# Fitting a nanobody to a charged and greasy patch of ZapA

A surface that mixes leucines with charged side chains poses an awkward problem: a binder must cover the greasy parts without stranding the charges away from water. This site on ZapA, a cell division protein from Thioalkalivibrio, is such a surface.

Target sequence: MNFLPYEFTTPTGDAISFEFRLHPETGSATRVHQLLDRILHTLNHEIALLGETRNGDLLQALAMAMAVRTEMIPADPELTRRLALDVMEQALQSLQHARHQEIPVGHA

Starting nanobody: EVQLVESGGGLVQAGGSLRLSCVASGINVEYAALAWYRQPPGNERDWVATIYKDLLSYADSVKGRFTVSRDNAKNTLYLQMNSLEPEDTATYYCWDLFYDIWGQGTLVTVSS

Computed backbone of the complex, before any changes:
Amino acid sequence: MNFLPYEFTTPTGDAISFEFRLHPETGSATRVHQLLDRILHTLNHEIALLGETRNGDLLQALAMAMAVRTEMIPADPELTRRLALDVMEQALQSLQHARHQEIPVGHA
Amino acid sequence: EVQLVESGGGLVQAGGSLRLSCVASGINVEYAALAWYRQPPGNERDWVATIYKDLLSYADSVKGRFTVSRDNAKNTLYLQMNSLEPEDTATYYCWDLFYDIWGQGTLVTVSS
């Protein structure tokens, strides 16, 4: 099985470790990692600049971004939509193994 | 290296049948998102059929006459073409969505 380890640091400094199950036909796990990292970094940067962002608004924006990218694939719409749903479901199923690690808080 | 190689094209009489093959390497057809396209002489490529897991989808112009399938043991995609018409004359290509790659094509000529 192909897995992509990914570590994400929250704005409060906590680490979340993921092990995403990749689609068997993934061309480059490295490229997926690079794109994921840039997307999350960009989002964190914008959220910090704009202030409060509601969870529902963020999740909706991400879902709409995926829909837009799916429509841009010049192929059978039934195929591209089915594939988009499959890769999303796989990513969400991979959350069952996410590990949350608190960064130690030192007291002098 | 990922490659798709089509074969099985040729000259066939209207009403006849032909089976095209697309042998894949570097990808696994069992899990791949694959499609057949065709390019009639002097025209753009047109989508013909799709196979991905249990999804089978066909262009209206070929429904009931063409069947897409795969043989996982041979890592091969097939297009069975029946009741061929002169309008089916084209170069036929297989395509993989994930890698966005095409085979070299195989020419099908349907004579009246």

All structures and binding outcomes here come from computation, not experiment. Numbering runs sequentially along each chain, without an antibody scheme.

The target offers Leu79, Leu83, Arg82 and Asp86 on a helix, with His23, Glu25 and Asp76 in loops. Each variant is compared with the parent, the best design so far, and its substitutions carry forward only if it replaces that parent.

## The helix face and flanking loops

Q: Is p.Tyr31Ile + p.Thr50Lys likely to hurt the interaction?

A: Yes, it likely hurts badly. In the parent, Tyr31 in CDR1 rests on target Pro24, while Thr50 in CDR2 hydrogen-bonds to target Asp76 and touches Leu79. Lysine could complement the aspartate but may be too long here. No reliable pose emerges.

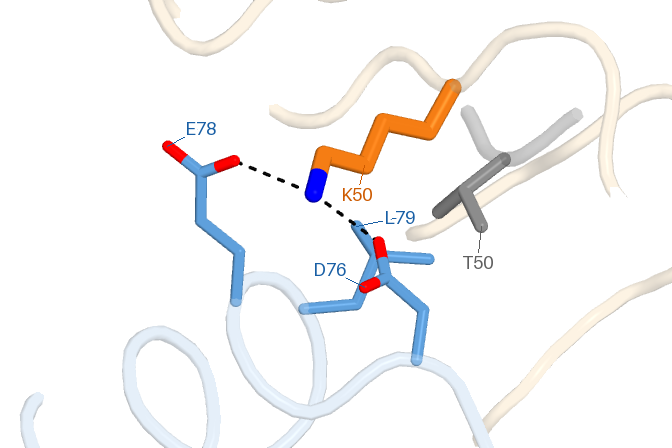
Binder p.Thr50Lys beside target Asp76, Glu78 and Leu79, with the old side chain gray, the new one orange and target residues blue. In every panel, a dashed line is a polar contact in that particular model; some don't hold up in repeat predictions, and the text doesn't count them.

Q: Does p.Tyr52Ala + p.Tyr99Trp make the binder stickier?

A: No, it is predicted to be far less sticky. Binder Tyr52 covers target Leu79, Arg82, Leu83 and Asp86, hydrogen-bonding to Asp86 and His23. Alanine cannot span that surface, though the enlargement of CDR3's Tyr99, beside target Gly27, may also contribute.

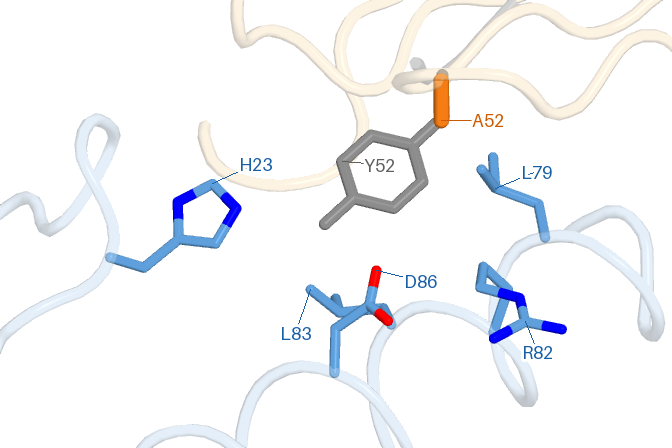
Binder p.Tyr52Ala with target His23, Leu79, Arg82, Leu83 and Asp86.

Q: Would you expect p.Thr50Val + p.Phe98Leu to destabilise the complex?

A: Yes, probably severely. Valine keeps threonine's shape but lacks a hydroxyl for target Asp76. Leucine removes the CDR3 ring lying against target His23, Glu25 and Leu83. Either loss could matter.

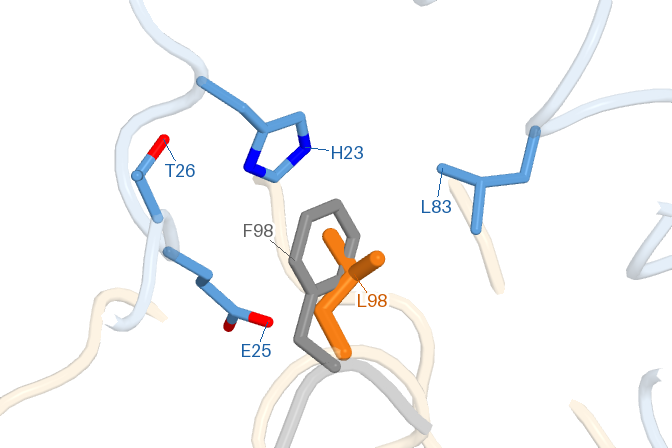
Binder p.Phe98Leu with target His23, Glu25, Thr26 and Leu83.

Q: Might p.Tyr52His + p.Asp54Glu + p.Ser57Trp + p.Trp95Glu harm the interaction?

A: Yes, the predicted harm is large. Besides shrinking binder Tyr52, this lengthens the salt-bridge partner of target Arg82, replaces a hydrogen-bond partner of Asp76, and swaps the ring against Ala75 for a charge. The resulting pose is uncertain.

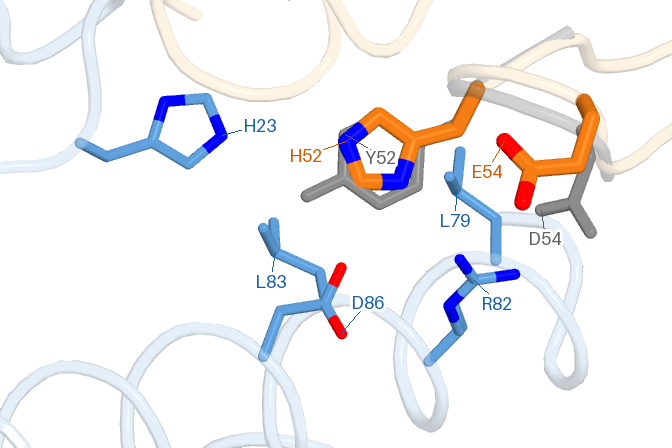
Binder p.Tyr52His + p.Asp54Glu, laid onto the parent's pose, with target His23, Leu79, Arg82, Leu83 and Asp86.

Q: Is the binder stickier with p.Ile27Val + p.Tyr31Met + p.Asp54Ser + p.Leu55Ala?

A: No, much less sticky in the model. Binder Ile27 only grazes target Glu25, so the likelier costs are losing the ring on target Pro24, the charge facing Arg82, or the leucine against Glu78 and Leu79.

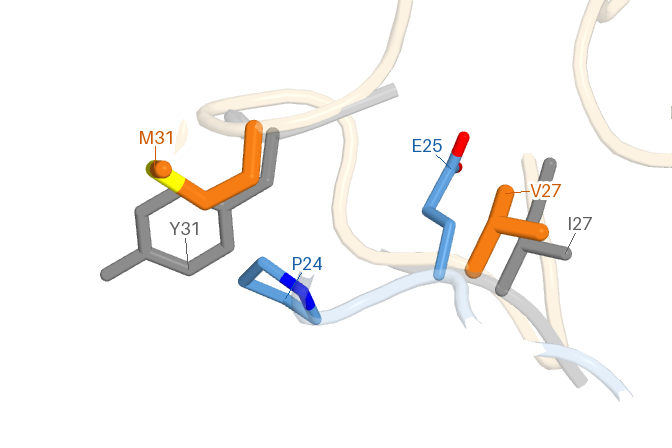
Binder p.Tyr31Met + p.Ile27Val with target Pro24 and Glu25.

Q: Should p.Ala33Ser + p.Phe98Tyr destabilise the complex?

A: Yes, it is likely destabilised. Each substitution adds a hydroxyl to a side chain touching a target leucine, Leu79 or Leu83. Burying polar groups may be costly, but without a dependable pose that remains an inference.

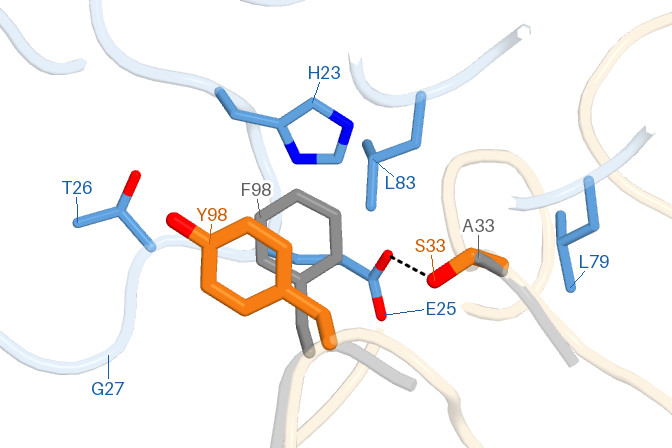
Binder p.Phe98Tyr + p.Ala33Ser with target His23, Glu25, Thr26, Gly27, Leu79 and Leu83.

## CDR2 and its neighbours

Q: Is p.Ser57Arg likely to hurt the interaction?

A: No, it should actually help, and this variant becomes the parent. Serine's hydrogen bond to target Asp76 becomes a salt bridge, and arginine also reaches target Glu78, which binder Leu55 stops touching. A long, positive side chain appears to suit this acidic edge.

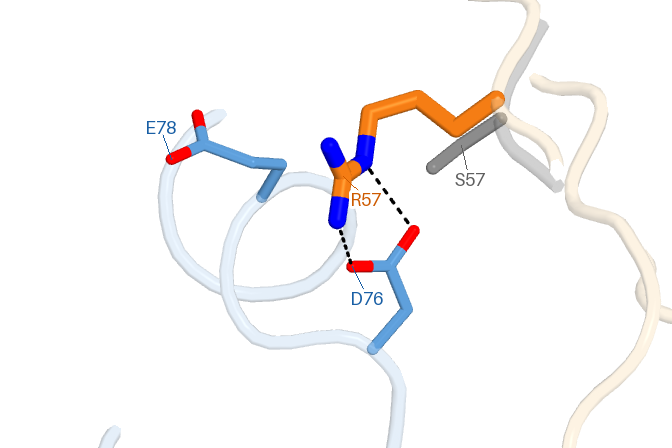
Binder p.Ser57Arg with target Asp76 and Glu78.

Q: Does p.Tyr52Thr + p.Leu55Pro make the binder stickier?

A: No, far less sticky by prediction. Both original residues touch target Leu79. Threonine lacks tyrosine's reach across the helix, and proline may distort CDR2.

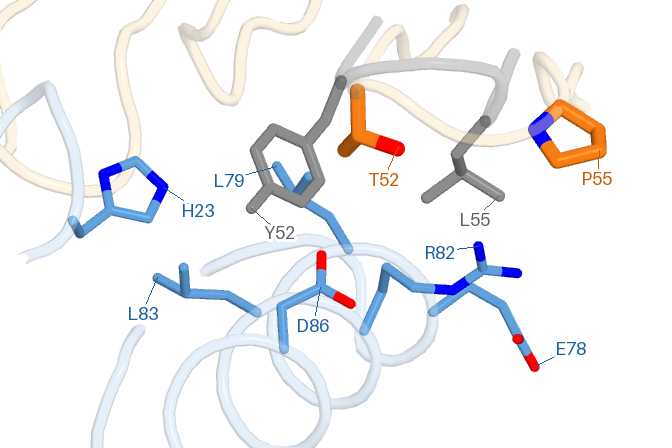
Binder p.Tyr52Thr + p.Leu55Pro with target His23, Glu78, Leu79, Arg82, Leu83 and Asp86.

Q: Would p.Tyr31Arg + p.Thr50Val + p.Phe98Val + p.Tyr99Trp destabilise the complex?

A: Yes, likely by a wide margin. Arginine might pair with target Glu25, but the valines remove a hydroxyl facing Asp76 and a ring against His23 and Leu83. No convincing arrangement appears to separate these effects.

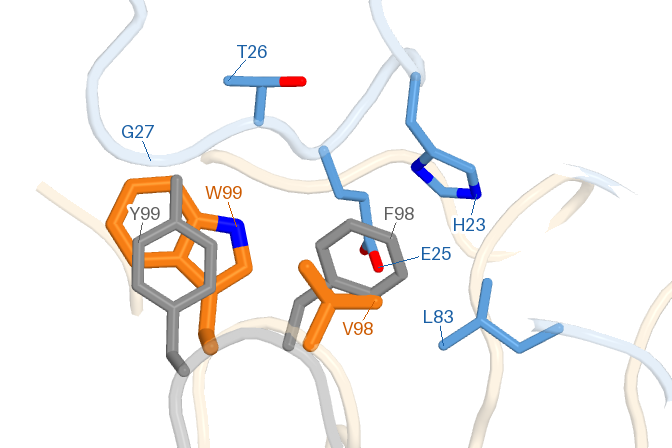
Binder p.Phe98Val + p.Tyr99Trp with target His23, Glu25, Thr26, Gly27 and Leu83.

## The aromatic contacts and the leucine patch

Q: Could p.Phe98Trp hurt the interaction?

A: No, it probably stays about the same, and the parent is retained. Tryptophan keeps phenylalanine's contacts and reaches target Val87. It and binder Tyr99 both gain hydrogen bonds to the target's Glu25 backbone. Binder Tyr52 loses its bond to target His23, perhaps offsetting those gains.

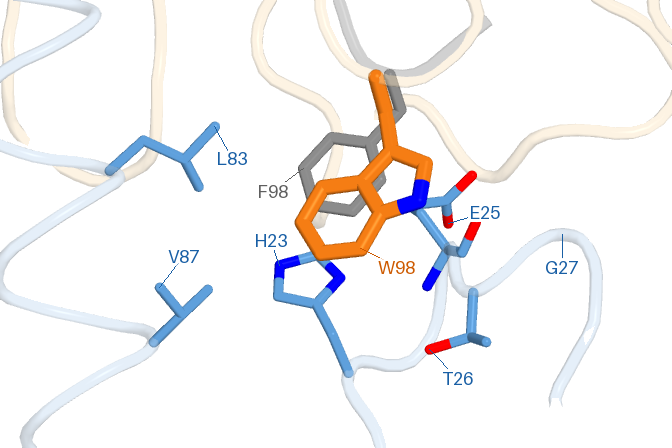
Binder p.Phe98Trp with target His23, Glu25, Thr26, Gly27, Leu83 and Val87.

Q: Does p.Tyr31Val + p.Thr50Ala + p.Tyr52Arg + p.Leu55Glu add stickiness?

A: No, predicted stickiness falls sharply. Charges replace two binder residues covering target Leu79, and alanine cannot hydrogen-bond to Asp76 through its side chain. Any pairing with target Asp86 or Arg82 apparently fails to compensate.

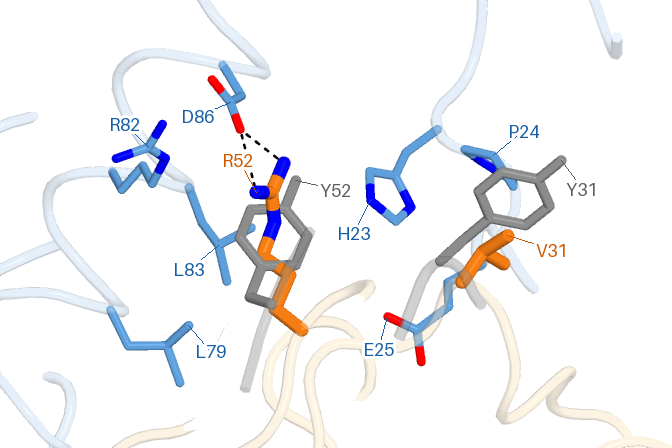
Binder p.Tyr52Arg + p.Tyr31Val with target His23, Pro24, Glu25, Leu79, Arg82, Leu83 and Asp86.

Q: Would you expect p.Thr50Met + p.Leu55Phe to destabilise the complex?

A: Yes, a large destabilisation is expected. Greasy side chains might seem suited to target Leu79, but these larger ones may crowd it, and methionine gives up the hydroxyl facing target Asp76.

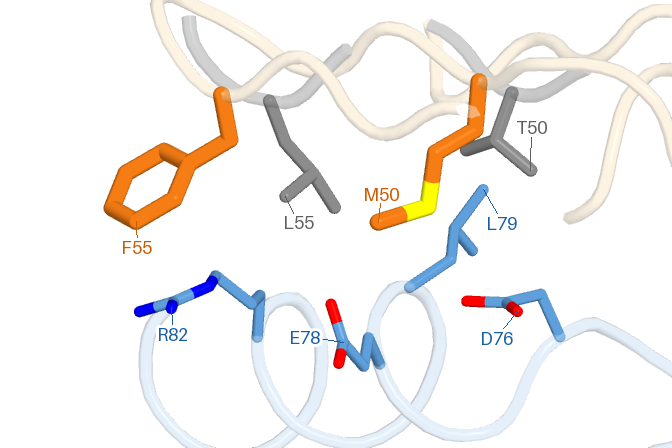
Binder p.Thr50Met + p.Leu55Phe with target Asp76, Glu78, Leu79 and Arg82.

Q: Is p.Tyr31Phe + p.Thr50Trp likely to harm the interaction?

A: Yes, it likely does. Binder Phe31 keeps target Pro24 but loses Glu25. Binder Trp50 still hydrogen-bonds to target Asp76 and gains Glu78, yet binder Ala33 and Leu55 leave target Leu79, and Asp54's salt bridge to target Arg82 breaks. The bulky ring may displace its neighbours.

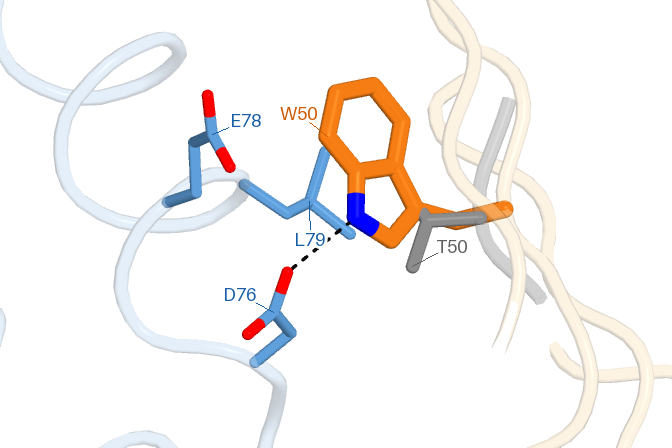
Binder p.Thr50Trp with target Asp76, Glu78 and Leu79.

Q: Does p.Thr50Met + p.Leu55Ile + p.Leu97Lys + p.Phe98Ile make the binder stickier?

A: No, it is modelled as far less sticky. Binder Leu97 nestles against target Ile73 and Leu83, an unpromising place for lysine's charge. The threonine hydroxyl and phenylalanine ring also disappear, so blame cannot be assigned.

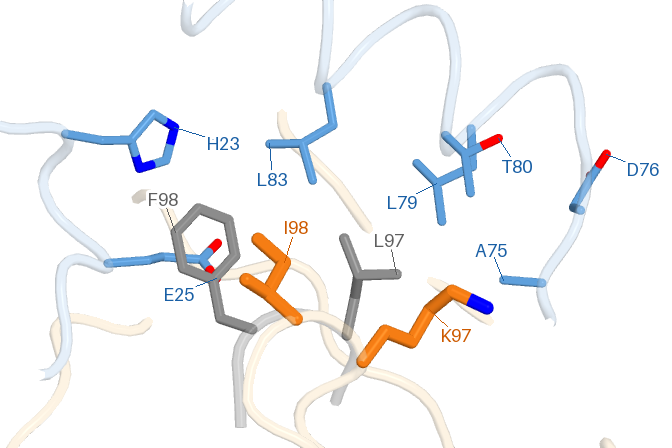
Binder p.Leu97Lys + p.Phe98Ile with target His23, Glu25, Ala75, Asp76, Leu79, Thr80 and Leu83.

Q: Would p.Tyr31Gly + p.Thr50Leu + p.Tyr52Phe + p.Arg57Gly destabilise the complex?

A: Yes, probably greatly. The binder loses both polar partners for target Asp76, the hydroxyl facing Asp86, and the ring on Pro24. The model finds no trustworthy placement.

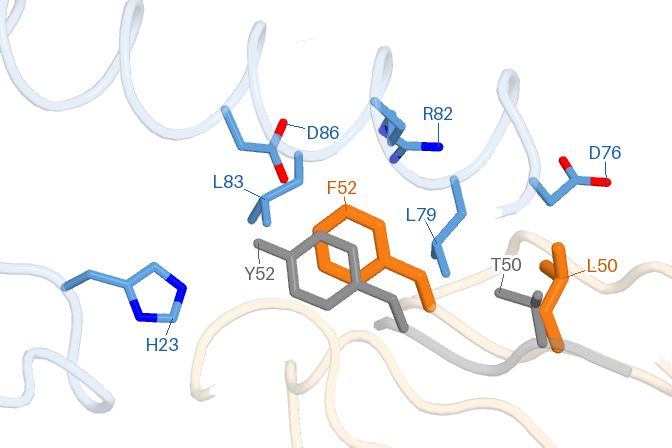
Binder p.Tyr52Phe + p.Thr50Leu with target His23, Asp76, Leu79, Arg82, Leu83 and Asp86.

## CDR3, CDR2 and the target helix

Q: Might p.Leu97Phe hurt the interaction?

A: No, it is probably about unchanged, so the parent stays. The ring keeps target Ile73 and Leu83 and adds Leu79. Elsewhere, binder Asn28 and Tyr52 lose hydrogen bonds, and Asp96 nears the like-charged target Glu25. Gains and losses may cancel.

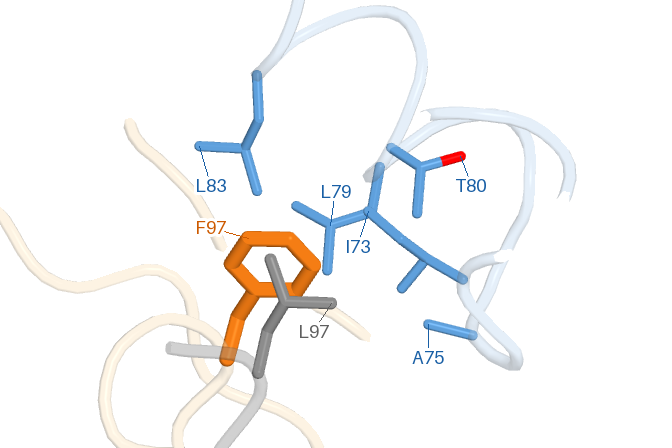
Binder p.Leu97Phe with target Ile73, Ala75, Leu79, Thr80 and Leu83.

Q: Does p.Ile27Leu + p.Leu97Phe + p.Phe98Trp + p.Tyr99Phe make the binder stickier?

A: Yes, it is predicted to be stickier and becomes the parent. Binder Leu27 and Phe99 now lie against target Glu25, Phe97 keeps Ile73 and Leu83, and Trp98 reaches Val87 and hydrogen-bonds to His23. The substitutions at 97 and 98 are each neutral alone, so the gain may come from the other two or from the combination.

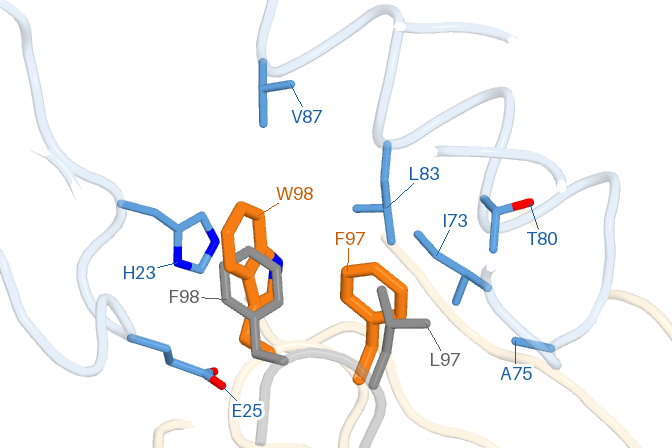
Binder p.Phe98Trp + p.Leu97Phe with target His23, Glu25, Ile73, Ala75, Thr80, Leu83 and Val87.

Q: Would you expect p.Phe97Leu + p.Phe99Leu to destabilise the complex?

A: No, it is likely stabilised, and both substitutions carry forward. Binder Leu97 trades target Ile73 for Leu79 and Thr80 while keeping Leu83, and Leu99 stays on target Glu25. Binder Trp98 gains a hydrogen bond to that glutamate's backbone, and Lys53 no longer sits close to the like-charged target Arg82. Smaller neighbours may let the tryptophan settle.

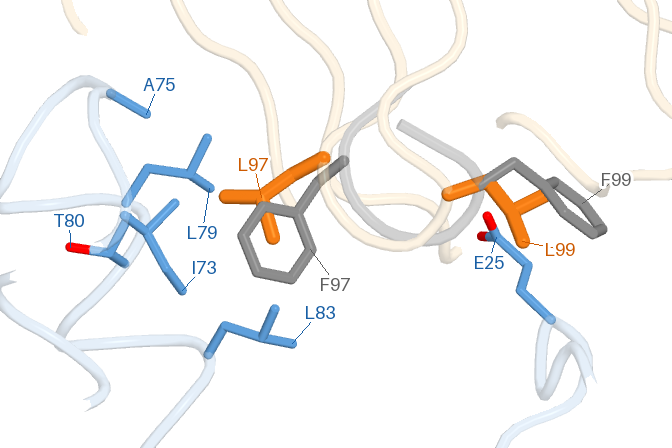
Binder p.Phe97Leu + p.Phe99Leu with target Glu25, Ile73, Ala75, Leu79, Thr80 and Leu83.

Q: Is p.Tyr52Trp likely to hurt the interaction?

A: Yes, it likely hurts a great deal. Tryptophan covers the same target residues, Leu79, Arg82, Leu83 and Asp86, but loses the hydrogen bond to Asp86. This lone substitution suggests that coverage is insufficient without tyrosine's fit and well-placed hydroxyl.

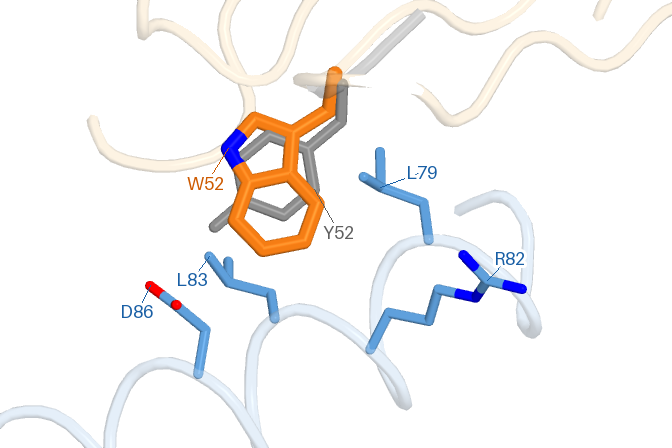
Binder p.Tyr52Trp with target Leu79, Arg82, Leu83 and Asp86.

## What this site asks of a binder

The best design carries p.Ile27Leu + p.Ser57Arg + p.Phe98Trp + p.Tyr99Leu. It is predicted to bind far better than the start, with moderate confidence in its interface.

Final sequence: EVQLVESGGGLVQAGGSLRLSCVASGLNVEYAALAWYRQPPGNERDWVATIYKDLLRYADSVKGRFTVSRDNAKNTLYLQMNSLEPEDTATYYCWDLWLDIWGQGTLVTVSS

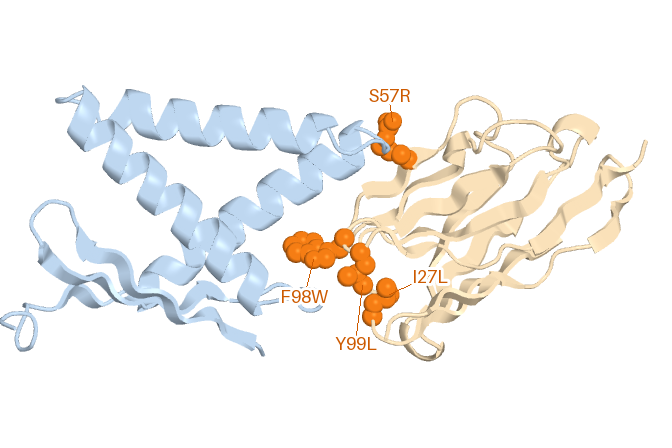
The final complex, with the target pale blue, the binder pale orange and side chains that differ from the start as orange spheres.

The predictions favor covering target Leu79 and Leu83 with binder Ala33, Tyr52, Leu55, Leu97 and Trp98, then pairing the surrounding charges. Target Asp76 takes a hydrogen bond from Thr50 and a salt bridge from Arg57. Target Asp86 takes Tyr52 and Lys53, and target Arg82 takes Asp54. Beside target His23 and Glu25, they favor an aromatic at binder position 98, accompanied by leucines at 27 and 99, though those leucines are never tested alone.

Avoid replacing binder Tyr52, even with a larger ring. Evidence from combined substitutions also argues against enlarging Thr50 or removing its hydroxyl, stripping the ring from position 98, and putting charges against the target's leucines.